# Substitutions in a minibinder against Gemmata excinuclease ABC subunit C

The target was the GIY-YIG protein excinuclease ABC subunit C from Gemmata, possibly represented here by a single domain.

Target sequence: MPFWNAKGYRFDVGNLPAVGGVYGILNSARSVIYVGRTEDLSRRIGEHRNNRYHCMHRYDPVSIVFEVITTEKERIIRERTLIAEYGPPCNKTC

Starting minibinder sequence: DSNVSEPIDFADAFASLSPESRRAVLAIEANSRREAEESGEDYTPSFPLYFADGGEYYLVEFEFRGPGSDLRVRRSAYRRRLQ

Backbone model:
């Protein structure tokens, strides 16, 4: 099941809430380049903006979509589902 | 996957949220209003909220219409059921 927020927030300035959830980083073609989970969406996106060595910066990050999920167990399940759905280039682990 | 979304009263849905989730909804609305004002276009974002503790899922939607200085918002909520 894909992300529900089709429009998303801008990667460079979007103000995400300080709550737990899962997120996707999109390029200008609206392809999902990375999926992650966090206890704090606001903090995690700030970290990504400041970490220029992360794979996503090679793929033109433009937008953020997200879902609020308040428990780690459900965040893990949803993150795995979204990675399988989109196959993001920056989530390759094998 | 056919997720069934059932319309519910936004005020009732909002009142049922934890304080953390209410803060998130308010922050999302505020940011979405800024996006609508900056774009100058009608803007209808929606956001899934998953409360796994109770097994409840909400979709909240904001509909921003009108020019920036006369912007109106309609708030909608939908309960998602997983069967």
């Amino acid at each position: 099941m894909p992300f529900w927020n089709a429009k998303g927030y801008r990667f460079d300035v979007g103000n995400l809430p300080a709550v737990g959830g899962v997120y996707g980083i999109l390029n200008s073609a609206r392809s999902v380049i990375y999926v992650g989970r966090t206890e704090d969406l606001s903090r995690r996106i700030g970290e990504h903006r400041n970490n220029r060595y992360h794979c996503m910066h090679r793929y033109d990050p433009v937008s953020i979509v997200f879902e609020v999920i308040t428990t780690e167990k459900e965040r893990i399940i949803r993150e795995r589902t979204l990675i399988a759905e989109y196959g993001p280039p920056c989530n390759k682990t094998c | 996957d056919s997720n069934v979304s059932e319309p519910i009263d936004f005020a009732d849905a909002f009142a049922s949220l934890s304080p953390e989730s209410r803060r998130a909804v308010l922050a999302i609305e505020a940011n979405s209003r800024r996006e609508a004002e900056e774009s100058g276009e009608d803007y209808t974002p929606s956001f899934p909220l998953y409360f796994a503790d109770g097994g409840e899922y909400y979709l909240v939607e904001f509909e921003f219409r009108g020019p920036g200085s006369d912007l109106r918002v309609r708030r909608s909520a939908y309960r998602r059921r997983l069967q």

All structures and substitution effects described here were computed predictions, not measurements.

## Step 1: E35L and E38G

Together, E35L and E38G left the modelled interaction about as strong as in the starting design. Neither glutamate, both in binder helix 2, had made a lasting contact with the target. Leu35 reached target Tyr9 and Asn15, while Gly38 made no steady contact. The added nonpolar surface brought no net benefit in this pairing, and the starting design was retained.

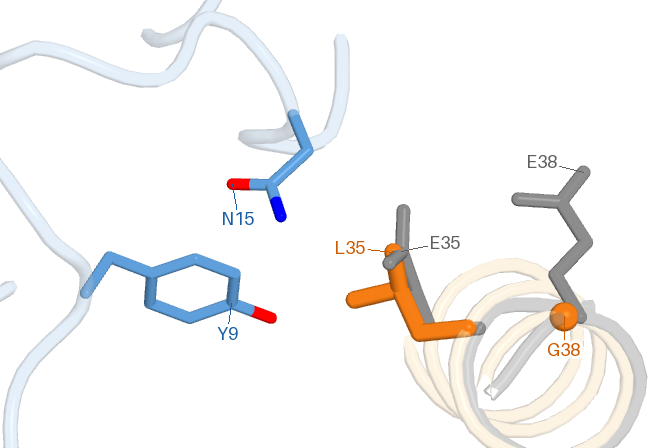
E35L and E38G near target Tyr9 and Asn15, with old side chains in gray, new ones in orange and target residues in blue. Dashes in these pictures mark polar contacts in a single prediction; the text follows the consensus of the predictions, so the two can differ.

## Step 2: A24L

The A24L substitution was predicted to leave the stability of the complex essentially unchanged. Like alanine, leucine at this helix 2 position rested against target Val19, but the binder shifted. Binder Asn3, Ile28 and Asn31 gained contacts with target Met1, Val19 and Pro17, respectively, while binder Arg80 lost target Trp4. The larger side chain seemed to be accommodated by repositioning, and it was not kept.

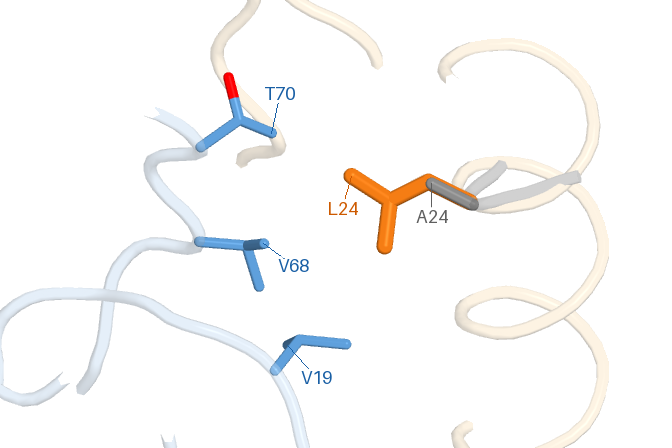
A24L near target Val19, Val68 and Thr70, with the old binder overlaid on the new pose.

## Step 3: S5F and R80F

The variant carrying S5F and R80F was expected to be a weaker binder. Binder Ser5, in a loop, had only grazed target Trp4, whereas Arg80 in strand 3 had lain against target Met1 and Trp4. With both phenylalanines, the binder could not be placed reliably, so neither could be blamed individually. Both were discarded.

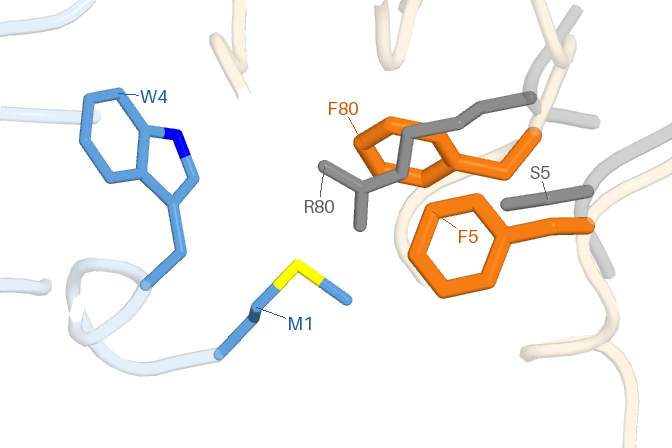
S5F and R80F with target Met1 and Trp4.

## Step 4: I28P and E38W

Combining I28P with E38W was predicted to destabilize the complex, and the pair was dropped. Binder Ile28 had contacted target Pro17, while Glu38 had no steady partner. The variant had no dependable pose. Proline lacks a backbone NH and may have distorted helix 2, although an effect of the tryptophan could not be excluded.

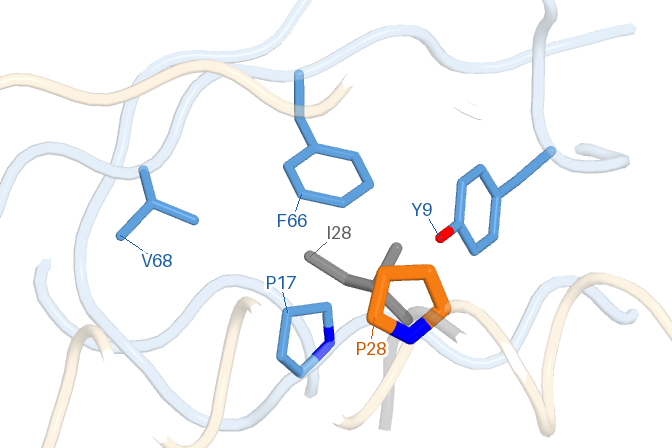
I28P with target Tyr9, Pro17, Phe66 and Val68.

## Step 5: N31Q and F51S

With N31Q and F51S, the modelled interaction became stronger, and this variant became the best design so far. Asn31 in binder helix 2 had only brushed target Tyr9 and Asn15. Glutamine, longer by a methylene group, hydrogen-bonded to the backbone of target Asn15 and Leu16. Binder loop position 51 made no steady contact as either phenylalanine or serine.

Elsewhere, binder Tyr57 gained packing and a hydrogen bond with target Glu67, and binder Phe47 exchanged target Tyr9 for Val68. The glutamine's reach to exposed loop backbone offered a plausible explanation, but the substitutions were not tested separately.

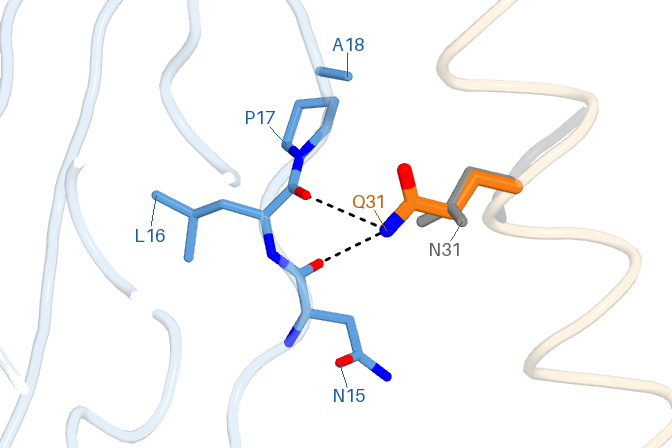
N31Q beside target Asn15, Leu16, Pro17 and Ala18, with the old binder overlaid on the new pose.

## Step 6: L49Q

L49Q was expected to give a weaker binder than the best design so far. Leu49 in binder strand 1 had made a hydrophobic contact with target Val68, and with glutamine the binding arrangement became uncertain. A polar amide was probably a poor partner for the valine, and leucine was retained.

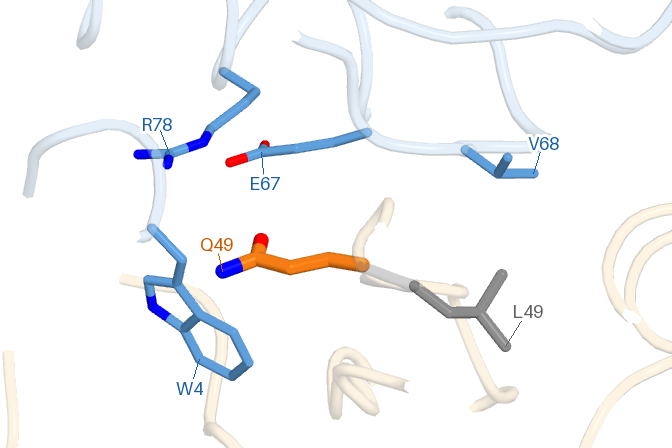
L49Q with target Trp4, Glu67, Val68 and Arg78.

## Step 7: A24S and L49W

The pair A24S and L49W was predicted to destabilize the complex greatly and was rejected. Binder Ala24 and Leu49 had contacted target Val19 and Val68, respectively, and no reliable pose emerged without them. Serine added polarity beside one valine and tryptophan added bulk beside the other, so either or both could have been responsible.

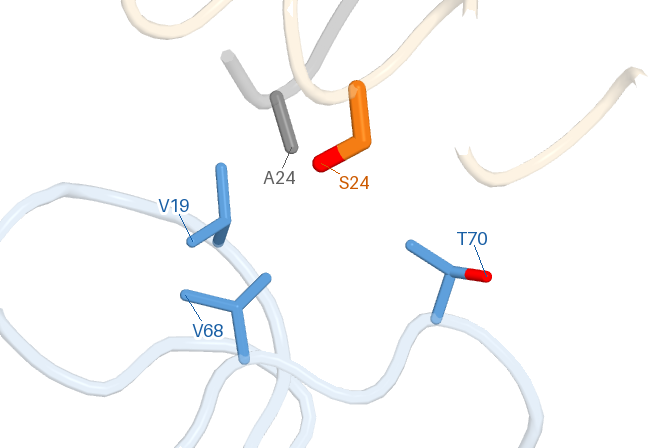
A24S with target Val19, Val68 and Thr70.

## Step 8: A24L

Introduced into the design containing Gln31 and Ser51, A24L made the modelled interaction much weaker. Alanine had fitted against target Val19, but with leucine the binder could no longer be positioned with confidence. Because the same substitution was neutral in step 2, its effect depended on context. Perhaps the shift seen then was incompatible with the newer contacts. Alanine was kept.

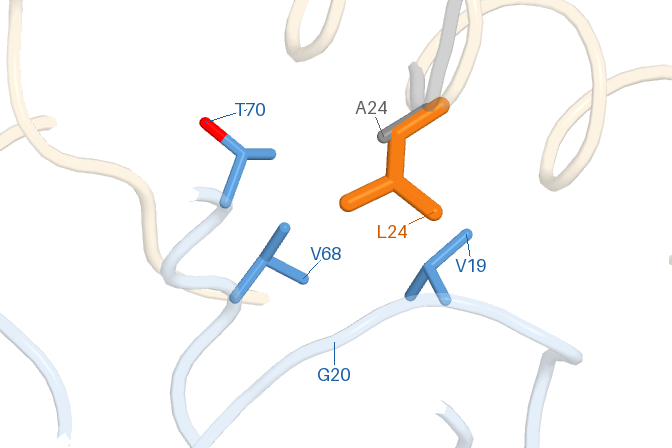
A24L near target Val19, Gly20, Val68 and Thr70, with the variant overlaid on the earlier design's pose.

## Step 9: E35Q

The E35Q variant was expected to bind about as well as the best design so far. Glutamate and glutamine at this helix 2 position both made only marginal contact with target Asn15, although binder Gln31 gained a contact with target Pro17. The negative charge apparently mattered little at this stage, and the substitution was not carried forward.

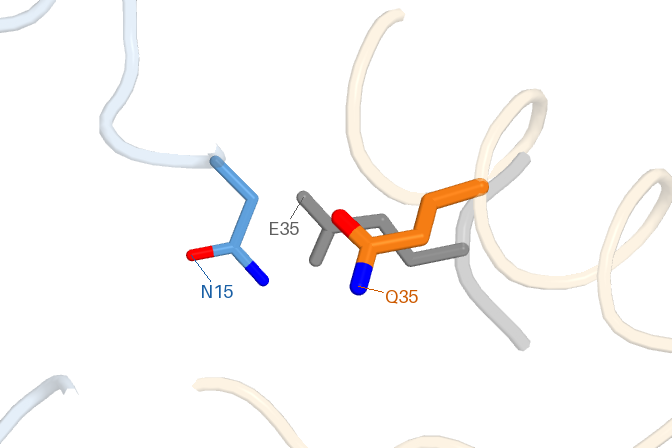
E35Q beside target Asn15.

## Step 10: L82V

L82V made no appreciable difference to the modelled interaction. Leu82, in the binder's terminal loop, had rested on target Met1, which the shorter valine scarcely reached. Meanwhile, binder Tyr50 gained a hydrogen bond to target Arg78. The changes may have offset each other, or the methionine contact may have contributed little. Leucine remained.

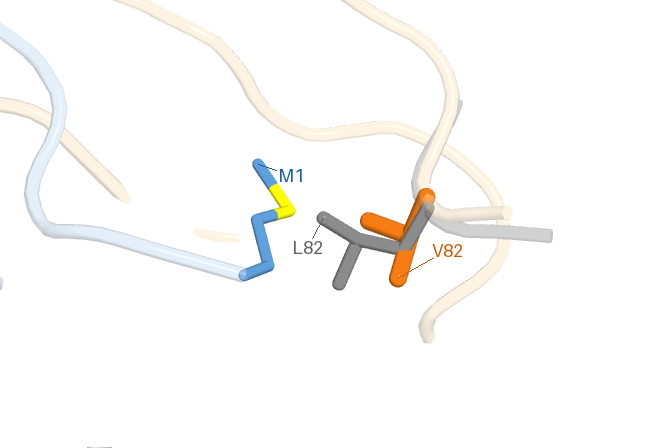
L82V beside target Met1.

## Step 11: P48S

P48S was predicted to stabilize the complex greatly, giving a new best design so far. Pro48 in binder strand 1 had lain against target Trp4, Phe66 and Glu67 and formed a backbone hydrogen bond with target Val68. Serine kept that bond but lost the packing, so added contacts did not account for the gain. Serine does, however, supply a backbone NH and suits an extended strand better than proline, which may have allowed more regular pairing with the target strand.

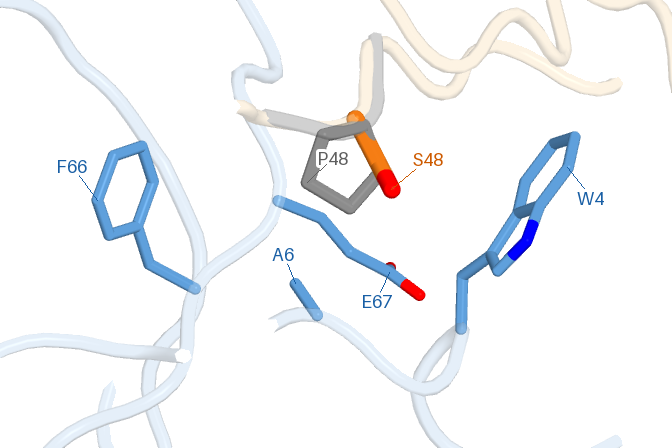
P48S with target Trp4, Ala6, Phe66 and Glu67.

## Step 12: S46M

The modelled interaction became much weaker with S46M, which was discarded. Ser46 in binder strand 1 had lightly touched target Ala6 and Lys7, whereas methionine lay against target Tyr9. The new contact did not itself explain the loss, but a small polar side chain may have fitted this target loop better than a long nonpolar one.

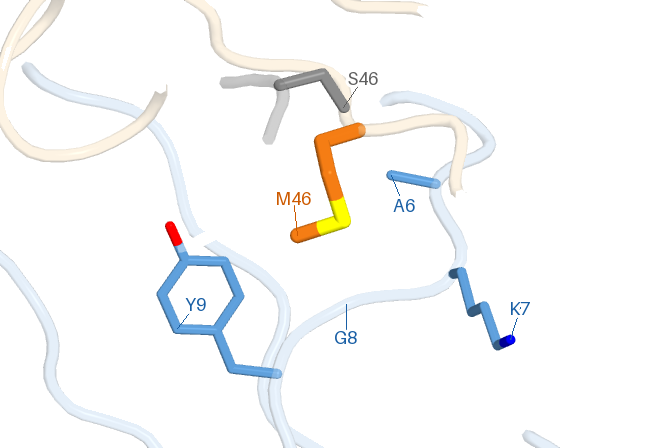
S46M with target Ala6, Lys7, Gly8 and Tyr9.

## Step 13: I28V

Shortening the side chain by I28V was expected to produce a much weaker binder. Ile28 in binder helix 2 had covered target Pro17 and Val19, while valine contacted Pro17 and Phe66. Binder Gln31 and Glu35 gained contacts with target Asn15, and binder Ser32 hydrogen-bonded to target Tyr9, but these additions did not compensate. Isoleucine probably filled the hydrophobic patch more completely, and it was retained.

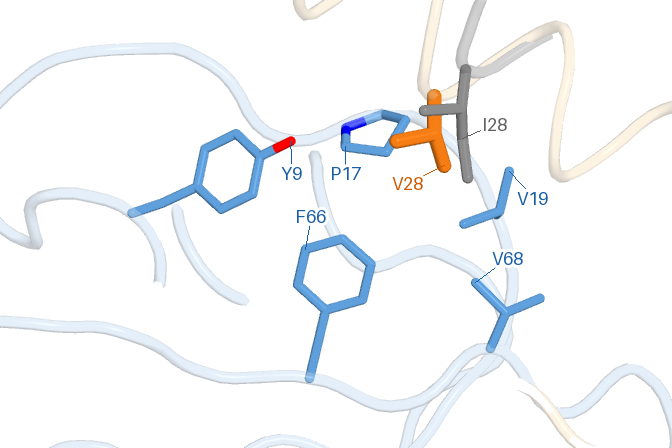
I28V with target Tyr9, Pro17, Val19, Phe66 and Val68.

## Step 14: L59Y

L59Y was predicted to be strongly destabilizing to the complex and was not kept. Both leucine and tyrosine at this position in binder strand 2 contacted target Trp4, but in the variant binder Tyr57 lost its contact with target Met1. The larger ring may have disturbed the fit around the target's N-terminal segment.

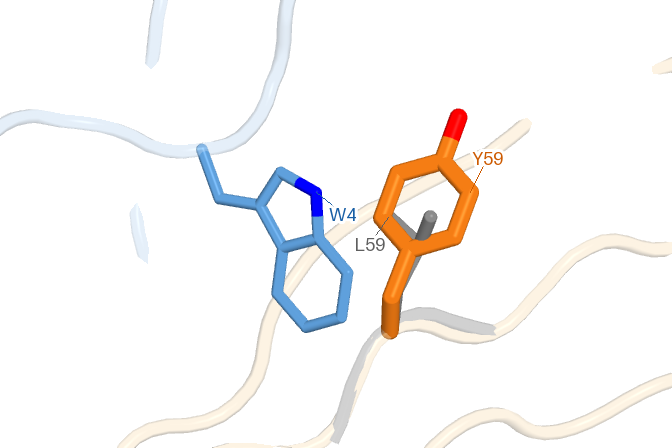
L59Y beside target Trp4.

## Step 15: Y57R

With Y57R, the modelled interaction became much stronger, and the variant took over as the best design so far. Arginine in binder strand 2 preserved the tyrosine's contacts with target Met1 and Trp4, while adding a hydrogen bond to the backbone of target Pro2 and a salt bridge with target Glu67. Its long aliphatic stem and charged tip seemed to suit this mixed surface, despite the nearby positive charge of target Arg78.

Farther away, binder Glu35 gained a contact with target Gly14 and hydrogen bonds to the backbone and side chain of target Asn15, while binder Phe47 lost target Phe66.

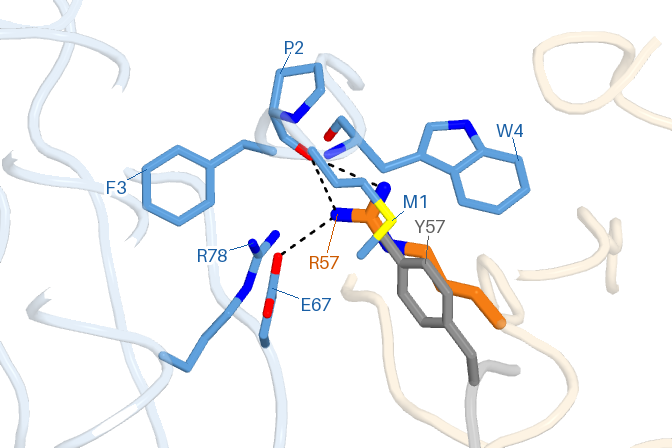
Y57R with target Met1, Pro2, Phe3, Trp4, Glu67 and Arg78.

## Step 16: Y50F and R79K

The variant with Y50F and R79K was expected to be a far weaker binder and was rejected. Tyr50 in binder strand 1 had contacted target Met1, Glu67 and Ile69 and hydrogen-bonded to Glu67 and Arg78. Phenylalanine kept only the Met1 contact. Binder position 79, in strand 3, merely skimmed target Trp4 with either side chain.

Binder Glu35 also lost target Gly14 and its bond to the Asn15 backbone, and binder Pro45 lost target Tyr9. Removal of the tyrosine hydroxyl was the likelier cause, although it was not tested alone.

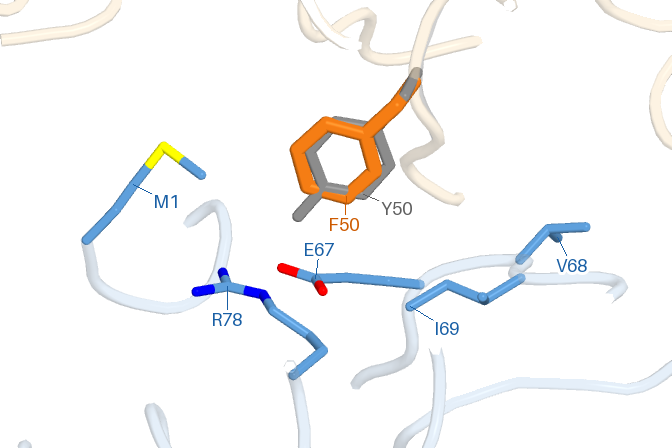
Y50F with target Met1, Glu67, Val68, Ile69 and Arg78.

## Step 17: Y58F

Y58F weakened the modelled interaction, so tyrosine was retained. Either ring at this position in binder strand 2 made only glancing contact with target Trp4, leaving no local explanation. Binder Phe47 regained target Phe66, but binder Glu35 lost target Gly14 and a hydrogen bond to Asn15, and binder Pro45 lost target Tyr9. The hydroxyl may have supported the interface indirectly, through the binder's fold.

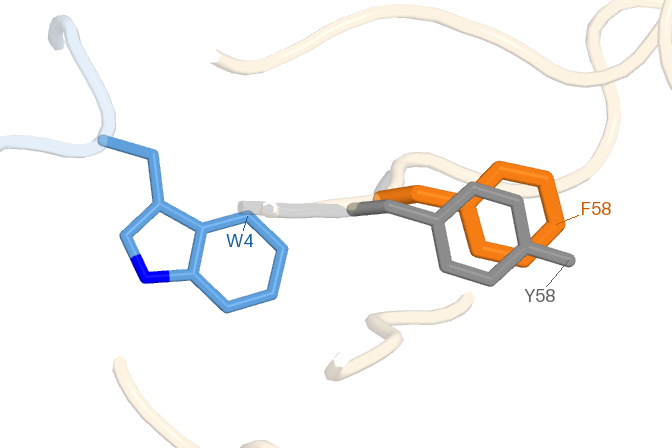
Y58F near target Trp4.

## Step 18: L59Q and R80Y

L59Q together with R80Y was predicted to destabilize the complex substantially, and neither was kept. Binder Leu59 had contacted target Trp4 and Ala6, whereas glutamine reached only Trp4. Binder Tyr80 added target Met1 to the Trp4 contact made by arginine.

Binder Gln31 and Phe47 gained interactions with target Leu16 and Phe66, respectively. However, binder Glu35 lost target Gly14 and the Asn15 backbone, and binder Thr44 lost its hydrogen bond to target Lys7. Reduced hydrophobic packing at position 59 may have contributed, but the two effects could not be separated.

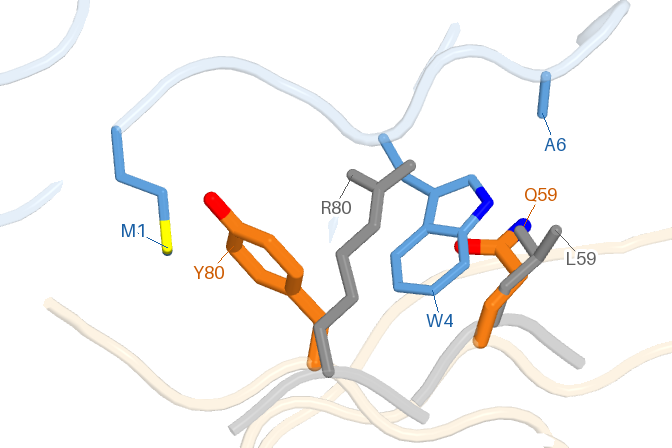
L59Q and R80Y with target Met1, Trp4 and Ala6.

## The final design and the target's preferences

The best design overall came from step 15 and carried N31Q, F51S, P48S and Y57R. It was expected to be a much stronger binder than the starting design, and its interface was predicted with confidence.

Final minibinder sequence: DSNVSEPIDFADAFASLSPESRRAVLAIEAQSRREAEESGEDYTPSFSLYSADGGERYLVEFEFRGPGSDLRVRRSAYRRRLQ

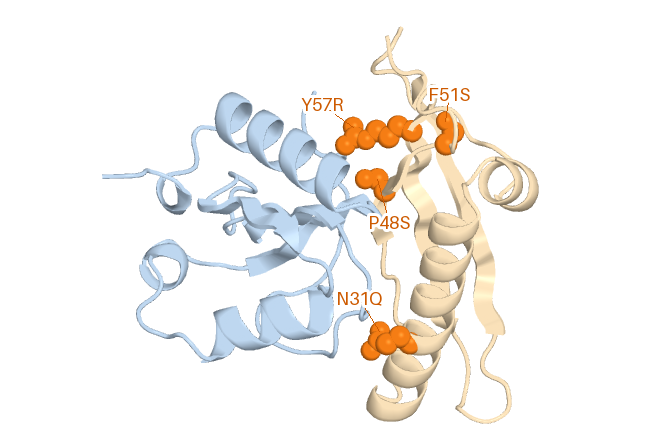
The final complex, with the target in pale blue, the binder in pale orange and side chains differing from the start as orange spheres.

The predictions favored a binder strand paired with the target strand, with serine rather than proline at binder position 48. In the final model, Ser48 formed backbone hydrogen bonds with target Phe66 and Val68. Closely fitting nonpolar side chains were preferred around it: binder Ala24 against target Val19, Ile28 against Pro17 and Val19, Leu49 against Val68, and Leu59 against Trp4 and Ala6.

The favored polar groups reached specific partners. Binder Arg57 paired with target Glu67 and the Pro2 backbone, binder Tyr50 bonded to target Glu67 and Arg78, and binder Ser46 to the target Gly8 backbone. Binder Gln31 and Glu35 engaged target Asn15, though their individual contributions were less certain.

The predictions argued against added bulk at binder positions 24, 46 and 59, a shorter side chain at 28, and a polar one at 49. They also disfavored removing the hydroxyl of binder Tyr58 and probably that of Tyr50. Additional contacts were not sufficient in themselves, as the predicted gains appeared to depend on strand pairing, side-chain fit and well-placed polar bonds.